Mutating a nanobody against a bacterial protein

The target was a bacterial protein annotated as an intein C-terminal splicing domain-containing protein, and the sequence used may be just one domain of it. The site lay mostly on beta strands, with contributions from loops and a short helical stretch.

Target sequence: MDYYQIPSLSSVYLEDSYVLAIHEHDDRLVFDLDVVLTENHPFYNQPKEGEQYCYKRALLRFSGVSYIEWVHRRFVKFTDAAGESDYGNIDVFSKEGDCCALAGDWGEVKVKCSTIELTFVDYD

Starting binder, a nanobody of 116 residues: EVQLVESGGGLVQAGGSLGLSCSASGLTFSNYRMGWYRQAPGKQREFVARISIAGYAVYADTVKGRFTISRDNAKNTVYLQMNSLKPEDTAVYYCSSPARGSPDYWGQGTLVTVSS

Residues are numbered sequentially along each chain, not by an antibody scheme. All structures and effects on binding were computed, and none was measured. Each mutant was made from, and compared with, the best design so far, called the template.

The starting nanobody could not be placed reliably on the target, so its residues had no assignable contacts. The first mutant altered its CDR2 with p.Arg50Leu and p.Ile53Tyr, removing a positive charge and adding an aromatic ring. It was predicted to bind worse. Its position was also uncertain, leaving no structural explanation.

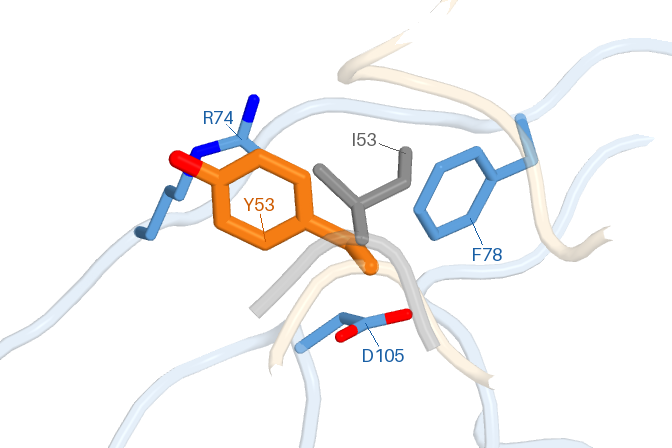
The binder's p.Ile53Tyr, with the old side chain in gray, the new one in orange, and target Arg74, Phe78 and Asp105 in blue. These views use one predicted model apiece and draw its polar contacts as dashes; the text counts only contacts that most of the models share.

Next, p.Ser52Arg and p.Tyr56Lys replaced a small hydroxyl side chain and a ring in the same loop with positive charges. The pair was predicted to be harmful. Again no dependable complex emerged to show why, and the starting design remained the template.

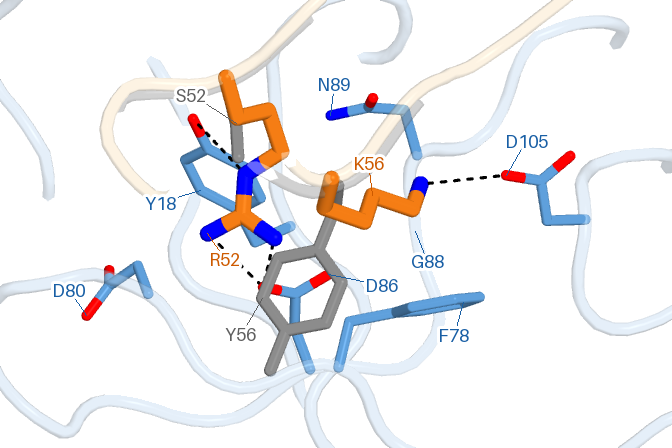
Mutations p.Tyr56Lys and p.Ser52Arg near target Tyr18, Phe78, Asp86 and Asp105, with the old binder laid onto the new pose.

In CDR3, p.Gly101Arg and p.Asp104Asn added a positive charge and removed a negative one, at positions with no known partners. This mutant was predicted to bind far better and became the template. It had a well-defined pose, in which binder Arg101 formed a salt bridge with target Glu51, lay against Glu84 and hydrogen-bonded through its backbone to Asp80. Binder Asn104 rested on target Asp80 and hydrogen-bonded to the backbone of Thr79 and Ala81. A more positive loop probably suited this cluster of carboxylates, though neither mutation could be credited alone.

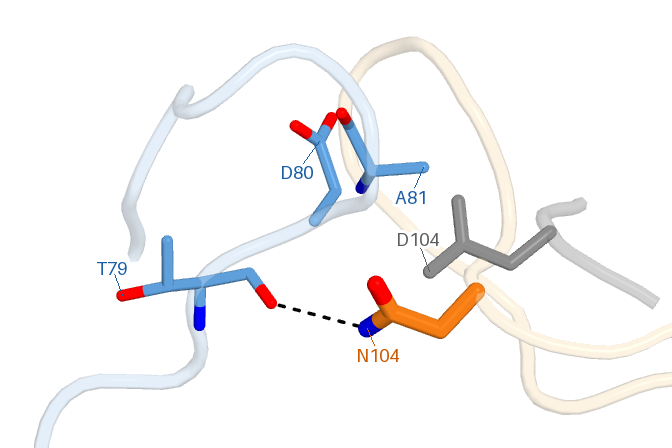
Mutation p.Asp104Asn beside target Thr79, Asp80 and Ala81.

On this template, p.Ser52Gly and p.Ile53Pro changed residues facing target Asp105. Binder Ser52 had hydrogen-bonded to it, while Ile53 had bonded to it through the backbone and leaned on both it and target Phe78. The mutant was predicted to bind far worse, and its placement became unreliable. Glycine has no hydroxyl and proline no backbone NH, so together they may have loosened the hold on that aspartate.

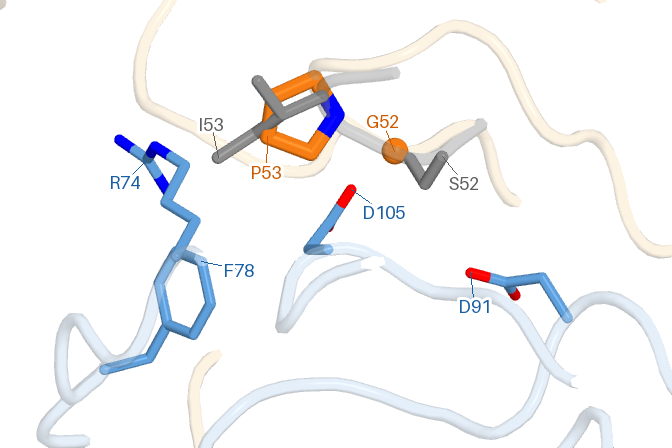
Mutations p.Ile53Pro and p.Ser52Gly, laid onto the template's pose, with target Arg74, Phe78, Asp91 and Asp105.

Another mutant combined p.Arg50Pro with p.Tyr56Lys. Binder Arg50 had formed a salt bridge with target Asp91 and hydrogen bonds to Asn89 and the backbone of Glu15, while binder Tyr56 had covered target Asp91 and Val92. The change was predicted to be very harmful. No trustworthy pose remained, plausibly because a polar network and an aromatic surface had gone at once.

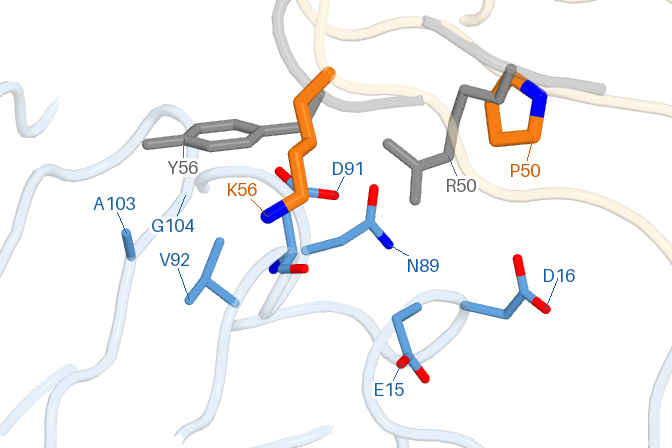
Mutations p.Arg50Pro and p.Tyr56Lys in the template's pose, near target Glu15, Asn89, Asp91 and Val92.

Then came p.Val58Phe and p.Ala99Pro. Binder Val58 had touched target Glu15, and binder Ala99 had sat against target Asp80, its backbone hydrogen-bonded to target Tyr18. Predicted binding was much worse, with no clear docking position. The larger ring may have crowded the interface, or proline may have distorted CDR3.

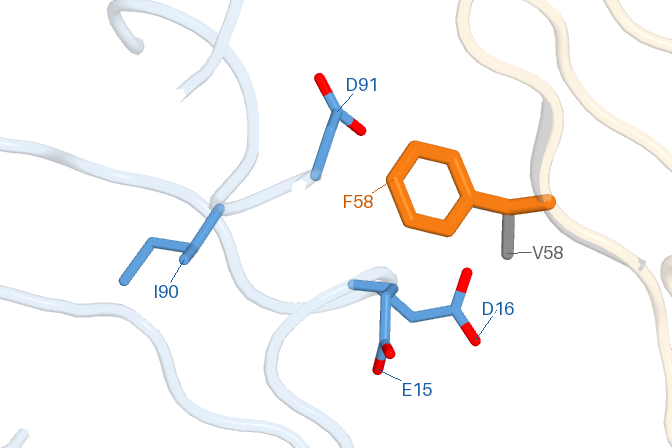
Mutation p.Val58Phe, superposed on the template's pose, with target Glu15, Asp16, Ile90 and Asp91.

The pair p.Asn31Leu and p.Ser102Arg spanned CDR1 and CDR3. Binder Asn31 had only grazed target Arg74 and Phe78, whereas binder Ser102 had nestled against target Ala81, its backbone bonded to Asp80 and Ala81. This mutant was predicted to bind far worse and could not be placed with confidence. Arginine may have fitted poorly where the main chains ran so close, although the leucine could also have been responsible.

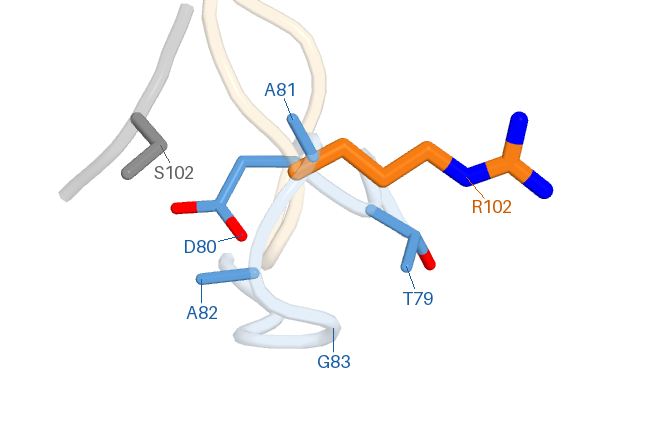
Mutation p.Ser102Arg in the template's pose, alongside target Thr79 through Gly83.

With p.Arg50Gly and p.Ala54His, the binder gave up the arginine that reached target Glu15, Asn89 and Asp91, and enlarged an alanine whose backbone bonded to target Asp105. The combination was predicted to be very harmful, and the pose became uncertain. Either the missing salt bridge or added bulk beside the aspartate could have accounted for that.

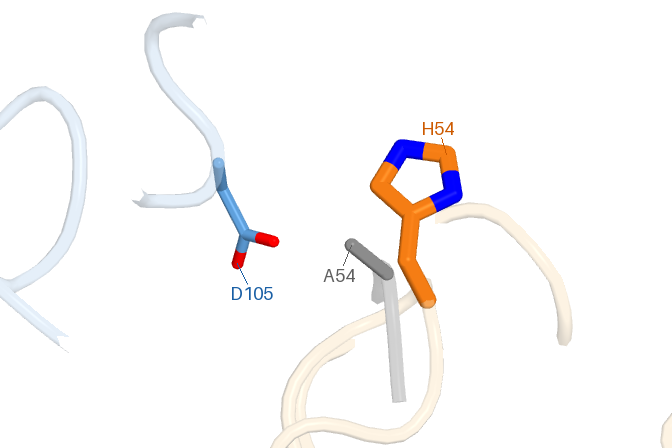
Mutation p.Ala54His, laid onto the template's pose, next to target Asp105.

Binder Ile53, which had lain on target Phe78 and Asp105, and binder Ser102, which had bonded to target Asp80 and Ala81, were changed together by p.Ile53Pro and p.Ser102Thr. The mutant was predicted to bind worse. Its Pro53 kept the packing but lacked the backbone hydrogen bond, and its Thr102 merely brushed target Gly50 and Glu51. Binder Arg101 lost its backbone bond to target Asp80 and came near the like charge of target Lys48. Some new CDR3 packing apparently did not make up for the lost backbone bonds.

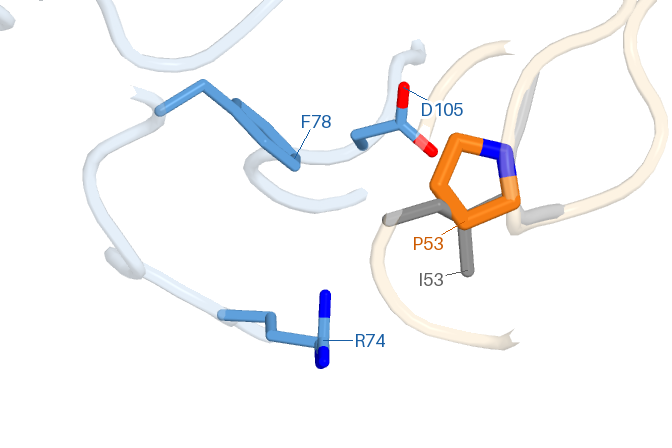
Mutation p.Ile53Pro with target Arg74, Phe78 and Asp105.

The following mutant carried p.Ser52Tyr and p.Pro103Ile. The serine had hydrogen-bonded to target Asp105, and the proline had made only glancing contact with target Ala81. Binding was predicted to be far worse. There was no reliable complex to inspect, but tyrosine may have been too large for the serine's place, and removing proline may have made CDR3 floppier.

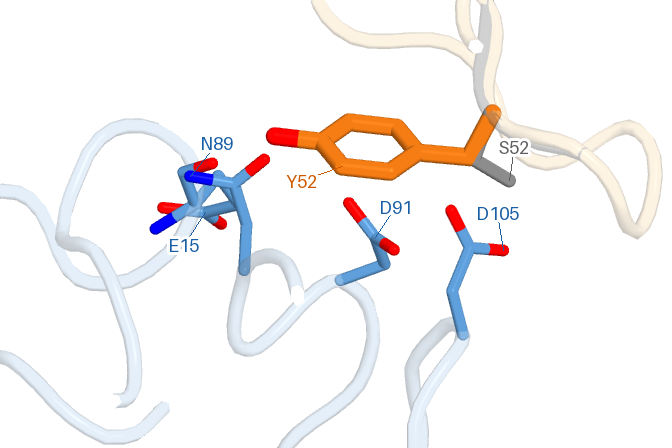
Mutation p.Ser52Tyr in the template's pose, among target Glu15, Asn89, Asp91 and Asp105.

Mutations p.Asn31Asp and p.Arg50Phe put an acid at the binder's light contact with target Arg74 and Phe78, and a ring in place of the arginine paired with target Asp91. They were predicted to be very harmful, leaving the binding position unresolved. Phenylalanine cannot supply arginine's salt bridge or side-chain hydrogen bonds, and both mutations made the binder less positive, which probably suited this surface poorly.

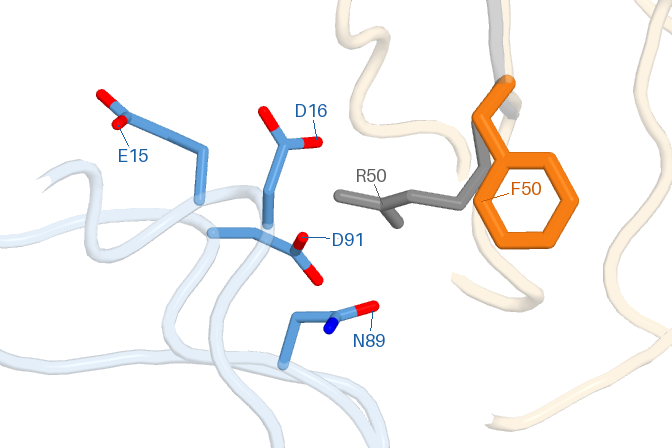
Mutation p.Arg50Phe with target Glu15, Asp16, Asn89 and Asp91.

Next were p.Arg33Lys and p.Asn104Tyr. Binder Arg33, in CDR1, had lain against target Phe78 and formed a salt bridge with Asp86, while binder Asn104 had held the backbone of target Thr79 and Ala81. The mutant was predicted to bind much worse and had no settled pose. Since net charge was unchanged, side-chain shape and hydrogen-bonding geometry probably mattered too.

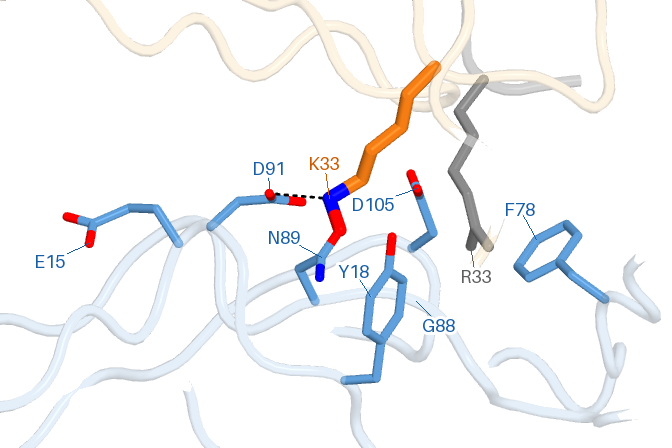
Mutation p.Arg33Lys among target Tyr18, Phe78, Asn89, Asp91 and Asp105.

Another mutant joined p.Ala54Pro to the reversion p.Arg101Gly. The alanine's backbone had bonded to target Asp105, and the arginine had engaged target Glu51, Asp80 and Glu84. The pair was predicted to be harmful. Binder Gly101 kept the backbone bond to target Asp80, but the salt bridge was gone. Binder Pro54 rested on target Gly104, and target Asp105 lost its bonds to binder positions 52 and 54 while gaining a salt bridge with binder Arg33. Losses in either loop could have explained the decline.

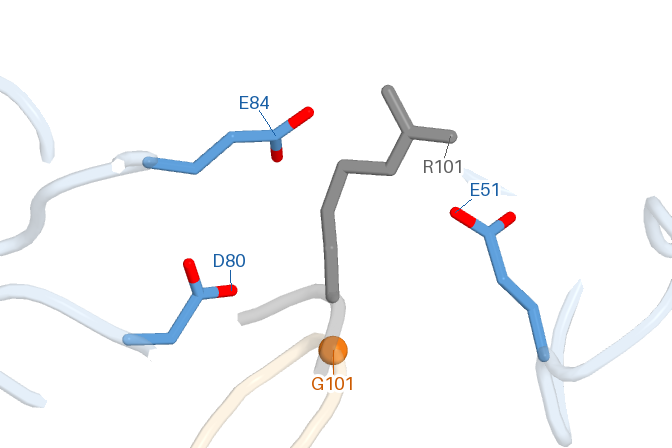
Mutation p.Arg101Gly beside target Glu51, Asp80 and Glu84.

Mutations p.Arg50Tyr and p.Arg100His each exchanged an arginine for a ring. Binder Arg50 had paired with target Asp91. Binder Arg100 had formed salt bridges with target Asp34 and Glu84, bonded to the backbone of Ser85, and pressed against Tyr18, Leu20 and Asp86. This mutant was predicted to bind far worse, and its contacts could not be assigned. Neutral tyrosine and the shorter, mostly uncharged histidine were presumably poor partners for those carboxylates.

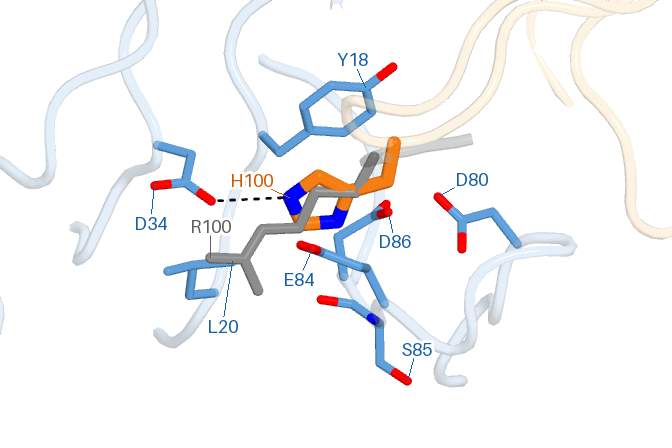
Mutation p.Arg100His with target Tyr18, Leu20, Asp34, Glu84 and Asp86.

The mutation p.Arg33Lys, at the contact with target Phe78 and Asp86, was then combined with p.Pro103Gly, at the faint contact with target Ala81. The result was predicted to be very harmful, with no convincing pose. Both lysine mutants had now fared badly, suggesting a need for arginine's flat guanidinium group, but each also carried a CDR3 mutation that could have done the damage.

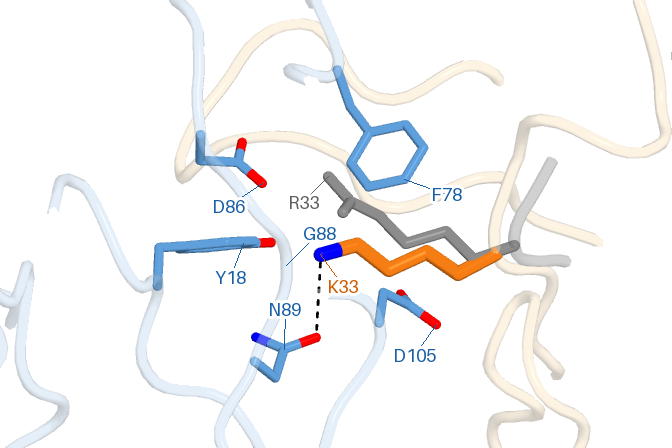
Mutation p.Arg33Lys near target Tyr18, Phe78, Asp86 and Asn89.

Adjacent rings were introduced by p.Arg101Tyr and p.Ser102Tyr, replacing the arginine paired with target Glu51 and the serine lying on target Ala81. The mutant was predicted to bind worse. Both tyrosines preserved the backbone bonds. Binder Tyr101 also hydrogen-bonded to target Asp34 and contacted Glu51, Tyr55 and Glu84, while binder Tyr102 spread over target Asp80 to Ala82. The extra packing seemed to be worth less than the lost charge.

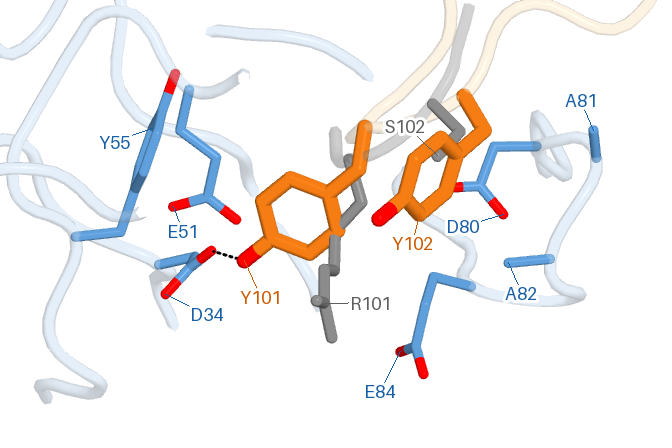
Mutations p.Arg101Tyr and p.Ser102Tyr with target Asp34, Glu51, Tyr55, Ala81 and Glu84.

Back in CDR2, p.Ser52Gly and p.Ile53Arg replaced the serine bonded to target Asp105 and the isoleucine resting on target Phe78 and Asp105. This mutant was predicted to bind better and became the template. The pose shifted, and binder Gly52 hardly reached the aspartate. Binder Arg53 kept the contact with target Phe78 and the backbone bond to Asp105, and added a salt bridge with Asp86. Binder Arg33 left target Phe78 and Asp86 for a salt bridge with Asp16 and hydrogen bonds to Asn89 and the Glu15 backbone. The earlier Gly52 mutant differed only in having proline at 53, so arginine was clearly the favored of the two, probably because it retained the backbone NH while reaching another acid.

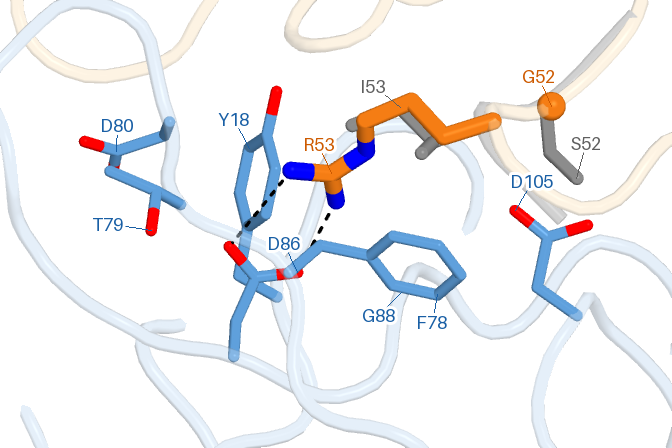
Mutations p.Ile53Arg and p.Ser52Gly near target Phe78, Asp86 and Asp105, with the old binder laid onto the new pose.

That template received p.Ala54Gly and p.Tyr56Phe. Binder Ala54 had been touching target Phe78 and Asp105, its backbone bonded to Arg74 and Asp105. Binder Tyr56 had lain across target Asp91, Val92, Ala103, Gly104 and Asp105, with a backbone bond to the last. The mutant was predicted to bind far better and was kept. Gly54 retained the binder's backbone bonds without the alanine's packing, and Phe56 made the same contacts as the tyrosine. Elsewhere, binder Asn31 and Arg53 gained hydrogen bonds to the target backbone at Asp80 and Thr79, respectively, while binder Arg100 lost its links to target Glu84 and Ser85. Trimming a methyl and a hydroxyl may have let the loops settle, but the contacts did not readily explain so large a gain.

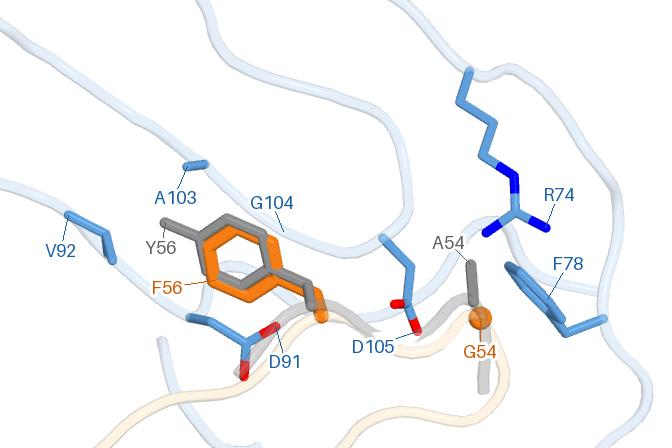
Mutations p.Tyr56Phe and p.Ala54Gly with target Arg74, Phe78, Asp91, Val92 and Asp105.

This was the best design overall, predicted to bind far better than the start and with a confidently modelled interface. It carried p.Ser52Gly, p.Ile53Arg, p.Ala54Gly, p.Tyr56Phe, p.Gly101Arg and p.Asp104Asn.

Final sequence: EVQLVESGGGLVQAGGSLGLSCSASGLTFSNYRMGWYRQAPGKQREFVARIGRGGFAVYADTVKGRFTISRDNAKNTVYLQMNSLKPEDTAVYYCSSPARRSPNYWGQGTLVTVSS

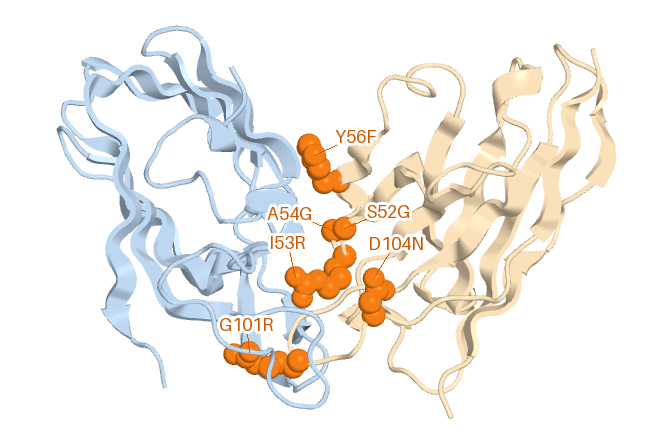
The whole final complex, with the target in pale blue, the binder in pale orange and the side chains that differ from the start as orange spheres.

The predictions favored a binder that met this acidic site with well-placed arginines, although the paired mutations left each position's share uncertain. In the final complex, binder Arg33 paired with target Asp16 and Asp91, binder Arg50 with target Asp91, and binder Arg53 with target Asp86 while lying on Phe78. In CDR3, Arg100 engaged target Asp34, Asp80 and Asp86, and binder Arg101 engaged target Asp34, Glu51 and Glu84. Around these, the favored binder had glycines at 52 and 54, a CDR2 backbone free to hydrogen-bond to target Asp105, and phenylalanine at 56 over target Val92 and its neighbours. It kept a small serine at 102 and had a neutral amide at 104, which ended up bonded to target Gly50 and Gln52, respectively.

The predictions disfavored mutants that replaced the binder's arginines at 33, 50, 100 or 101, introduced proline into the contact loops, or added bulk at 52, 54, 58 or 102. Positive charge alone was not enough, since mutants with lysine at 33 or 56, or arginine at 52 or 102, were all predicted to bind worse. Charge appeared to help where it could reach a target carboxylate and leave the backbone hydrogen bonds intact.